A minibinder against pyridoxal phosphate homeostasis protein

The binder covered a surface made mostly of loops on a eukaryotic pyridoxal phosphate homeostasis protein. Exposed tyrosines and a histidine offered rings to pack against, while lysines and an arginine supplied positive charge. The binder was a helical protein of 87 residues. Every structure and outcome described here came from computation, and none was measured in a laboratory.

Target sequence: MSHIAENIRDVQEKIVKASAGKQPIPRLVAVSKTKPAEDVKAAYDVGQRHFGENYVQELVEKAAQLPIDIQWHFIGHLQSNKCKALAAIPNLWVVETIDGVKKATELNKACASRASPLRIFLQINTSGEPQKGGIEPDEVTSVAHHVISNCPNLTLAGLMTIGMAEREEKPNPDFVCLTRCRDVVSAALPDLPALEVSMGMSGDFEEAVELGSTNVRVGSTIFGARNYKK

Starting binder sequence: MSKSEIEFVASELRELAADLAEVEGPLDEKDVEELKKDVVMIFEFGLDEDNLKEFEKEIGIEIKKGKYSKEMVKKFLAIFEEKKEKA

Modelled complex:
């Protein structure tokens, strides 16, 4: 047995513990960028179905090789000229990194041929730093409204943040900001179904779960570093 | 080059540099080939085409044709960290 299977079990146990009996248990997304398809298969063989990828070409190639019941998350920077290739992946489950009206519009056009609307999360700049990527918190409702009104091939399913790499403040200000954005959008647009909150990565997913994450993205804790040693 | 592009590329280069730092000694030929694939992927999928061409002019290297080392990854990271601070 590879240690991938043990690492997934360990991460899942930590998610359950951090949930403190609350339901539903947050989703684990195994971030497989830069890892070979056989590492994804090892995680798949022990029950993992949600995987995250940063690069459209890598995702296209992996999706073609791997079981169709994998539910792929695109969590990288979305390029306008890659929207068609991304939309063509039948088991693409969500694009988590929509950072504005332009990208939502472009992805919506590419998704016209899909059997059903594609889930998206809006990526929010929770950092307080205006130069960081993502939608500003005071613009989130406007972008959400645009998606609902103008993007019939997309389903607004949640919000997402990467946050700052080294947060020492507790509670984590990025996570507090994202949950506030979710609450503001839900209040302004009450007909929306409950929105997911995608936050938390290898270094901070337990706190993210405690603070209301529904979707955590864990890579190196599961798969380790890139394999240059062999 | 947009703030989103700079942040993404810097983040990916930082992870790559950290992974390379764990490799003792020089990279063998197989690792050099894999490093090239990783560098090409970061830039070609992290930057819009026009911004990639501008960056290639800035550094004097066509990304698809370069040869890369641990030292070059560190240099690219330093360039993008500087761009991030100025953005």
């Amino acid at each position: 047995m590879s240690h991938i299977a043990e690492n997934i079990r360990d991460v899942q146990e930590k998610i359950v513990k951090a949930s403190a009996g609350k339901q539903p248990i947050p989703r684990l997304v195994a971030v497989s960028k830069t890892k070979p398809a056989e590492d994804v298969k090892a995680a798949y063989d022990v029950g993992q179905r949600h995987f995250g990828e940063n690069y459209v070409q890598e995702l296209v190639e992996k999706a073609a090789q791997l079981p169709i019941d994998i539910q792929w998350h695109f969590i990288g920077h979305l390029q306008s000229n890659k929207c068609k290739a991304l939309a063509a992946i039948p088991n693409l489950w969500v694009v988590e990194t929509i950072d504005g009206v332009k990208k939502a519009t472009e992805l919506n056009k590419a998704c016209a041929s899909r059997a059903s609307p594609l889930r998206i999360f809006l990526q929010i700049n929770t950092s307080g730093e205006p130069q960081k990527g993502g939608i500003e918190p005071d613009e989130v409702t406007s972008v959400a409204h645009h998606v609902i009104s103008n993007c019939p091939n997309l389903t607004l399913a949640g919000l997402m943040t990467i946050g700052m790499a080294e947060r020492e403040e507790k509670p984590n200000p990025d996570f507090v900001c994202l949950t506030r954005c979710r609450d503001v959008v839900s209040a302004a647009l009450p007909d929306l179904p409950a929105l997911e909150v995608s936050m938390g990565m290898s270094g901070d997913f337990e706190e993210a779960v405690e603070l209301g994450s529904t979707n955590v993205r864990v890579g190196s804790t599961i798969f380790g570093a890139r394999n240059y040693k062999k | 080059m947009s703030k989103s592009e700079i942040e993404f590329v810097a983040s990916e280069l930082r992870e790559l540099a950290a992974d390379l730092a764990e490799v003792e000694g020089p990279l063998d030929e197989k690792d050099v080939e894999e490093l090239k694939k990783d560098v090409v992927m970061i830039f070609e999928f992290g930057l819009d085409e026009d911004n990639l061409k501008e960056f290639e002019k800035e550094i004097g290297i066509e990304i698809k044709k370069g040869k890369y080392s641990k030292e070059m990854v560190k240099k690219f990271l330093a360039i993008f960290e500087e761009k991030k601070e100025k953005a």

In the starting model, the binder's first helix ran across the site. Its K3 and E7 lay against the target's Q131 and K132, its F8 and E12 met the loop containing N54 and Y55, and its L16, D19 and L20 reached the stretch around R226 and Y228. The second helix ran alongside, with binder D38 facing R226 and Y228, and binder M41 and F45 resting on Y55. Each variant carried one substitution in the binder and was compared with the parent, meaning the best design up to that point.

Relative to the parent, D38A was predicted to bind far worse. In the binder's second helix, D38 had formed a salt bridge with the target's R226 and a hydrogen bond to Y228. Alanine can make neither, and the variant had no reliable placement on the target. The carboxylate probably helped to hold this end of the interface together.

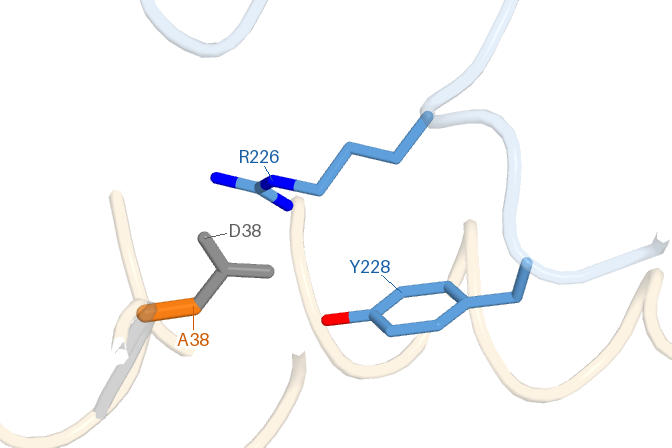
D38A beside target R226 and Y228, with the variant laid onto the parent's pose and the old side chain in gray, the new one in orange and target residues in blue. Each close-up shows one of several predicted models, with close polar atoms joined by dashes; some don't hold up in repeat predictions, and the text doesn't count them.

With M41Q, the binder's predicted affinity rose. Methionine at this second-helix position had packed against the target's Y55. Glutamine kept that packing and added a hydrogen bond to the target's E58. It has about the same reach as methionine but ends in an amide, which likely suited a spot between an aromatic ring and an acid. This variant became the parent.

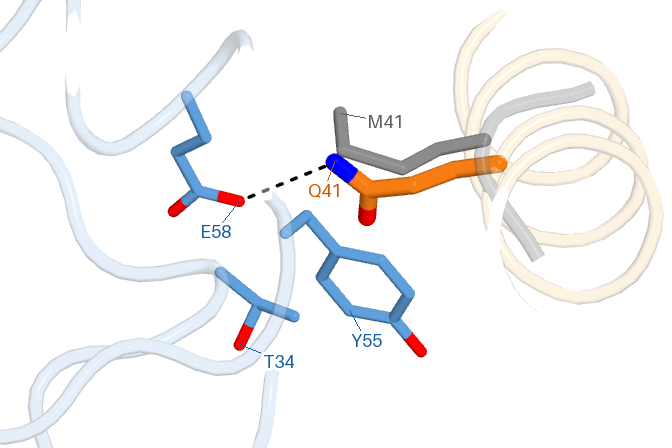
M41Q with target T34, Y55 and E58.

The E12Q variant looked like a large step backward in the prediction. From the first helix, E12 had made a salt bridge with the target's K33, hydrogen-bonded to N54 and Y55, and leaned on Y55. With glutamine, the model found no convincing arrangement of the complex. Because glutamine preserves the shape of glutamate but removes its charge, the result suggested that the charge mattered here. Q41 and E12 remained in the parent.

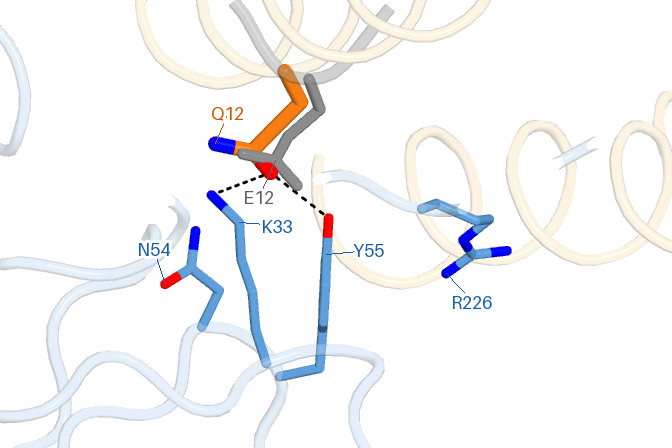
E12Q with target K33, N54, Y55 and R226.

Compared with the parent, A87E was expected to bind about equally well. The binder's last residue only grazed the target's Q131, whether it was alanine or glutamate. Elsewhere, binder V23 gained contact with the target's K229, without evident benefit. A chain end at the margin probably had little influence, and the substitution was not kept.

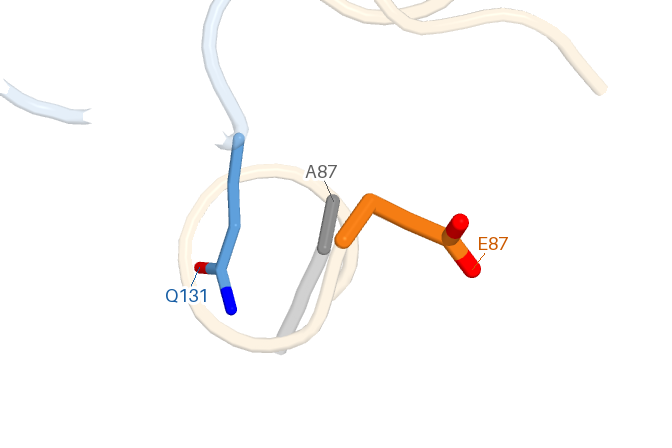
A87E with target Q131.

When the binder carried F8Y, its predicted affinity fell steeply. F8, in the first helix, had nestled among the target's N54, Y55, G76 and H77, and the tyrosine variant could not be placed with confidence. Tyrosine adds only a hydroxyl, but that group needs both room and a hydrogen-bonding partner. The recess may have offered too little of either.

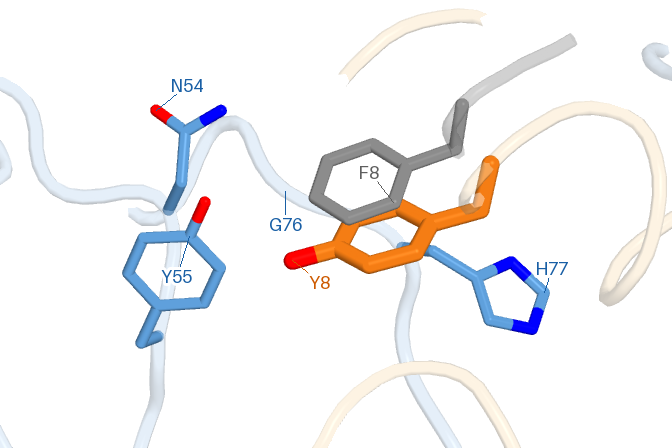
F8Y with target N54, Y55, G76 and H77.

The E5R variant came out as a major setback in the model. E5, near the start of the first helix, had packed against the target's H77, whereas arginine left the binding pose uncertain. A longer, positive side chain may have been unwelcome beside the histidine on this lysine-rich surface. The substitution changed size and charge together, so their effects could not be separated.

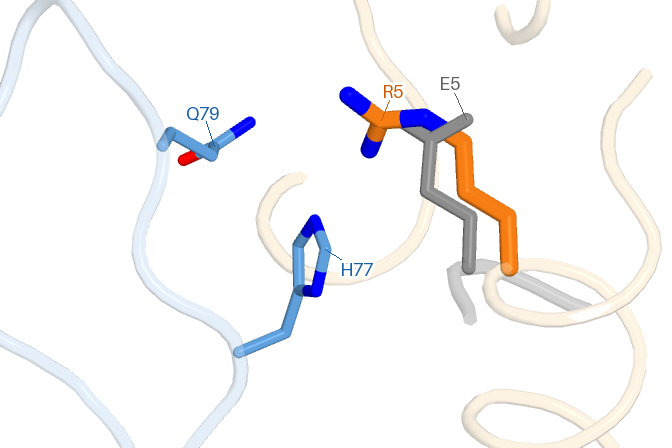
E5R with target H77 and Q79.

Set against the parent, R14L was predicted to bind much more weakly. This first-helix arginine had merely brushed the target's A165, yet the leucine variant had no dependable pose. The contacts did not explain so large a loss, and they gave no warning that this position would be sensitive.

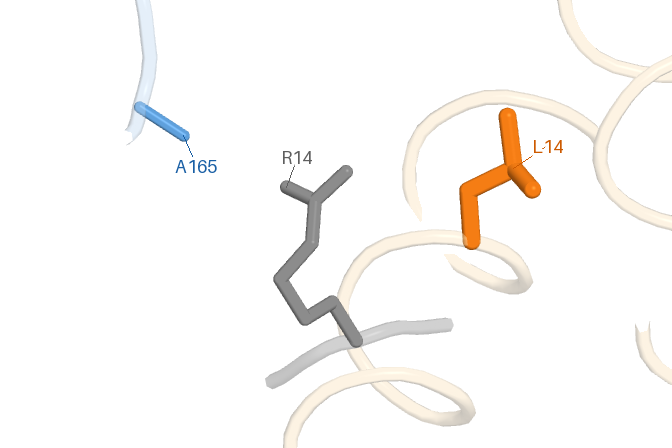
R14L near target A165, with the variant laid onto the parent's pose.

With Q41H in place, computed affinity dropped sharply. The parent's glutamine had packed on the target's Y55 and hydrogen-bonded to E58, but histidine gave no well-defined complex. Histidine can also donate a hydrogen bond, so polarity alone was apparently insufficient. Methionine and glutamine are both slender and flexible, and a rigid ring probably fitted this space less well. Q41 stayed.

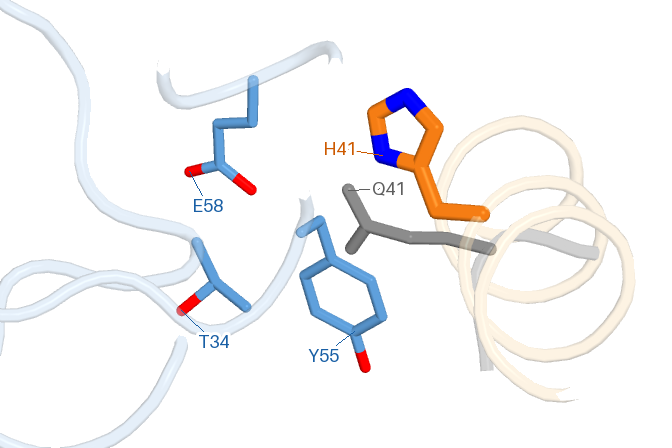
Q41H with target T34, Y55 and E58.

In the prediction, L20F looked like a substantial step back. L20, toward the end of the first helix, had packed against the target's Y228, while phenylalanine made no lasting contact with the target. Binder D19 also lost its packing on A225 and its hydrogen bond to the backbone of R226, and binder E34 lost contact with Y228. The larger ring seemed to disturb the fit around the tyrosine instead of stacking on it.

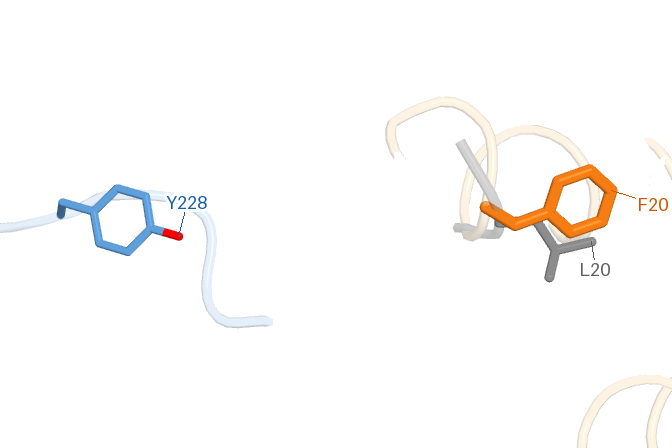
L20F with target Y228.

Relative to the parent, E7S was predicted to bind better. In the first helix, E7 had packed against the target's K132 and formed a salt bridge with it, whereas serine only skimmed K132 and G133. The contacts alone did not account for the gain. One possibility is that an exposed salt bridge was worth little, since water competes for both charges, and that a small side chain let the helix sit more comfortably beside the loop. The new parent carried S7 and Q41.

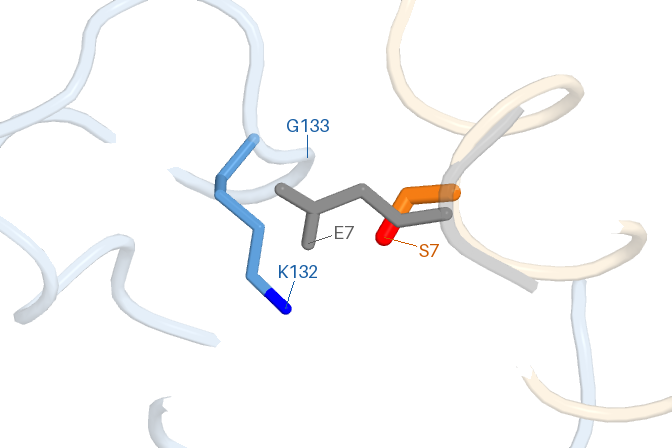
E7S with target K132 and G133.

Given D38V, the binder's expected affinity fell a long way. Valine packed against the target's T34 in place of aspartate's salt bridge to R226 and hydrogen bond to Y228, and the binder shifted. Binder F45 gained contact with Q79, but binder K3 lost its packing on P130, S4 its hydrogen bond to D99, and L16 its packing on R226. Alanine and valine had now both fared badly here, which pointed to the missing carboxylate as the common cause.

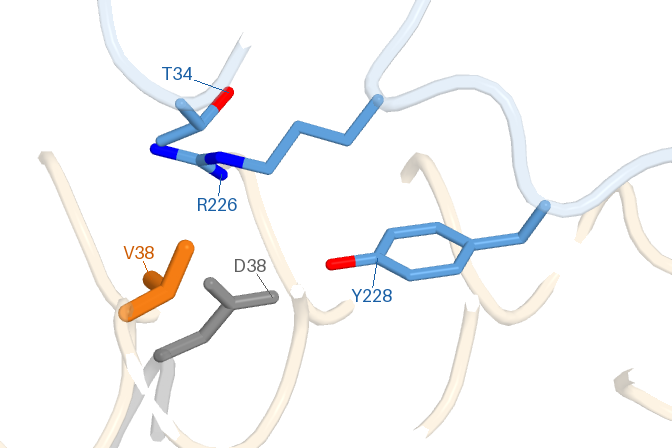
D38V with target T34, R226 and Y228.

The F45E variant looked like an improvement in the model. At the end of the second helix, phenylalanine had lain against the target's Y55, Q57 and K82. Glutamate packed on Y55 and V56 and hydrogen-bonded to the backbone of V56 and Q57. Those target residues lie at the start of a helix, where exposed backbone NH groups commonly welcome a carboxylate, and this may explain the gain. Binder K3 also gained packing on K132, as did binder D38 on R226. E45 joined S7 and Q41 in the parent.

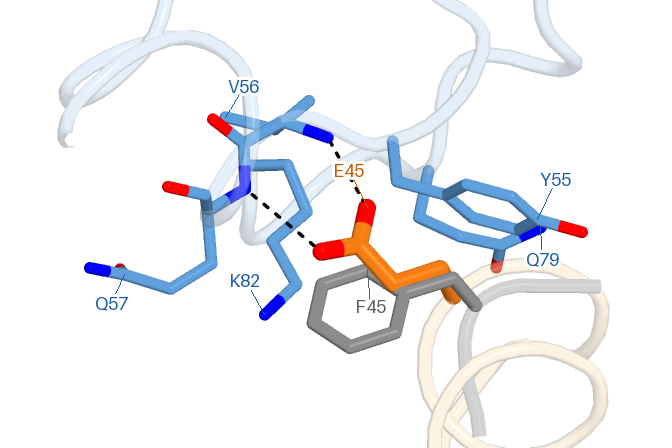
F45E with target Y55, V56, Q57, Q79 and K82.

Next to the parent, E22K was predicted to bind about the same. E22, at the end of the first helix, had no regular contact with the target, and lysine just reached the target's A225. Even a charge reversal seemed to matter little at this outlying position. It was not carried forward.

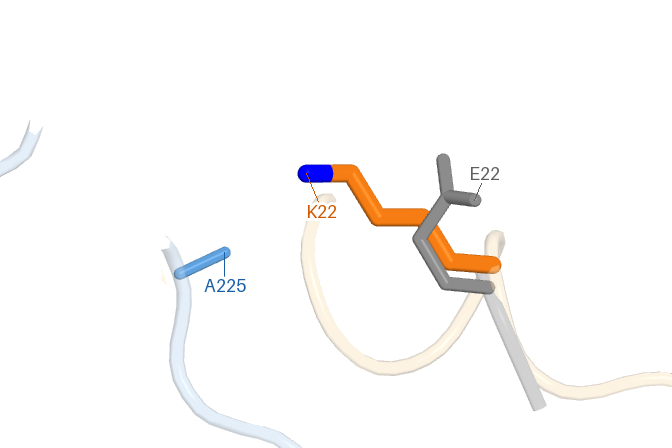
E22K with target A225.

With A10V, the computed affinity held roughly steady. Although position 10 lay in the first helix, neither alanine nor valine there engaged the target consistently. The added bulk apparently had nothing on the target to pack against, and the parent kept alanine.

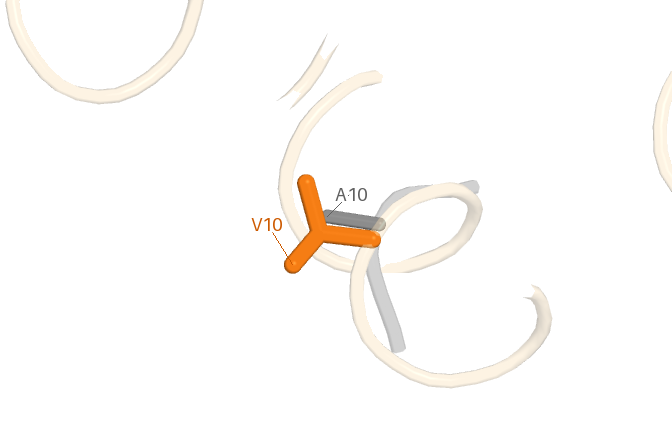
A10V, with no target residue close enough to be drawn.

The F76L variant looked like a wash in the prediction. This position was in the binder's fourth helix, and neither side chain stayed in touch with the target. Exchanging one hydrophobic residue for another probably left the binding face undisturbed, and F76 was retained.

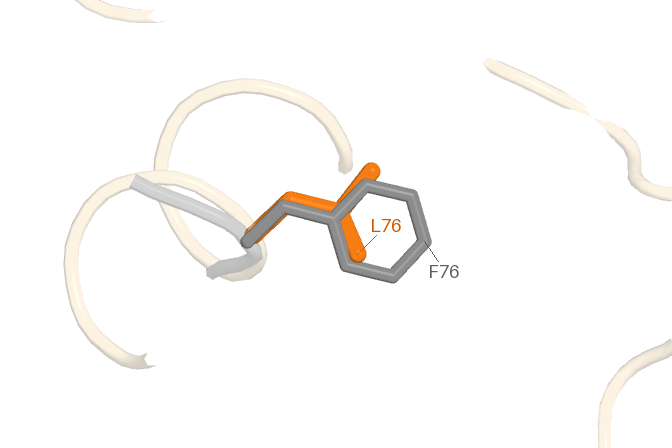
F76L, with no target residue near enough to appear.

Against the parent, F8W was expected to bind far more weakly. Tryptophan still packed on the target's Y55 and H77 but lost the contacts that phenylalanine had made with N54 and G76. Nearby, binder K3 lost its hydrogen bond to the P130 backbone and its packing on K132, and binder S4 lost its hydrogen bond to D99. Tyrosine and tryptophan are both larger than phenylalanine and both carry a polar group, so their results suggested a snug site suited to a plain phenyl ring.

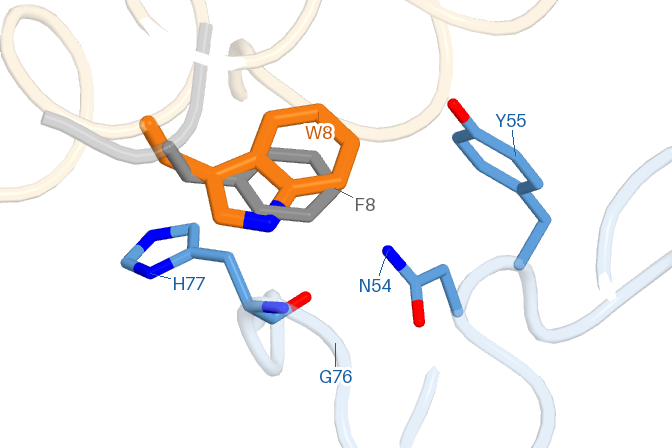
F8W with target N54, Y55, G76 and H77.

When the binder carried D19W, its predicted affinity fell markedly. From the first helix, D19 had packed against the target's R226 and formed a salt bridge with it. The variant adopted a different pose, in which tryptophan lay against the target's S80 and N81. Losing the charge, adding a bulky ring, or both probably made the original placement less favorable. The parent kept D19.

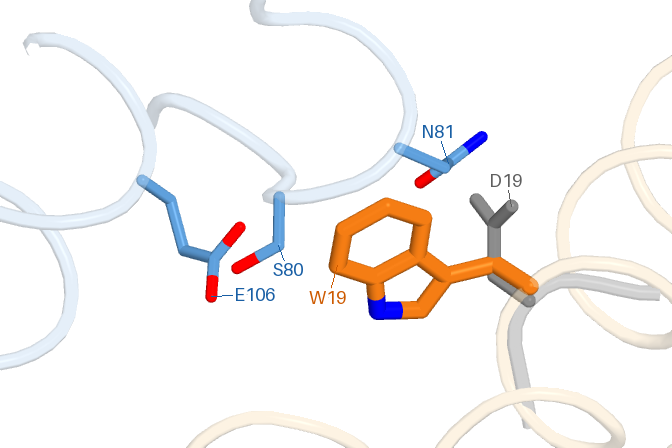
D19W with target S80, N81 and E106, with the old binder laid onto the new pose.

The best design overall combined E7S, M41Q and F45E. It was predicted to bind far better than the starting binder, and its interface was modelled with confidence.

Final binder sequence: MSKSEISFVASELRELAADLAEVEGPLDEKDVEELKKDVVQIFEEGLDEDNLKEFEKEIGIEIKKGKYSKEMVKKFLAIFEEKKEKA

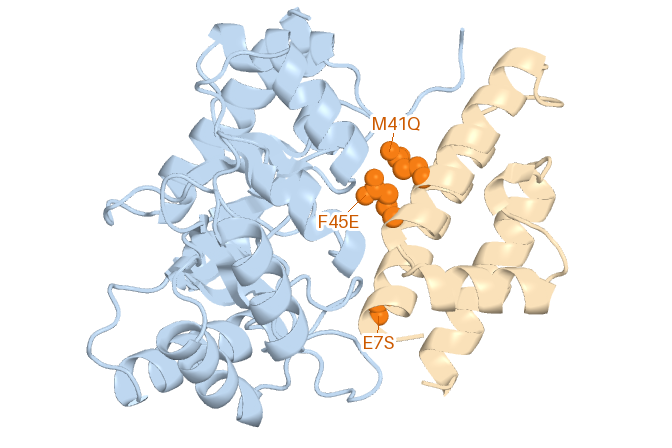
The whole final complex, with the target in pale blue, the binder in pale orange and the side chains that differ from the start as orange spheres.

The predictions favored a binder that met this target's K33 and R226 with well-placed acids: E12 for the lysine, and D19 and D38 for the arginine. They favored phenylalanine at binder position 8, among the target's N54, Y55, G76 and H77, and leucine at position 20 against Y228. Beside the target's Y55, the preferred side chains both packed and hydrogen-bonded, with glutamine at binder position 41 reaching E58 and glutamate at 45 reaching the backbone of V56 and Q57. At position 7, a small serine was preferred to glutamate despite the neighboring target K132.

The changes to avoid, according to the predictions, were removing the acids at binder positions 12, 19 and 38, enlarging the side chains at 8 and 20, and putting histidine at 41. Glutamate at 5 was strongly favored over arginine, and arginine at 14 over leucine, the latter for no reason visible in the contacts. Positions 10, 22, 76 and 87 tolerated the substitutions tried but offered no predicted gain. Overall, the models favored keeping the charged anchors and close packing intact while supplying hydrogen-bonding partners around the target's Y55.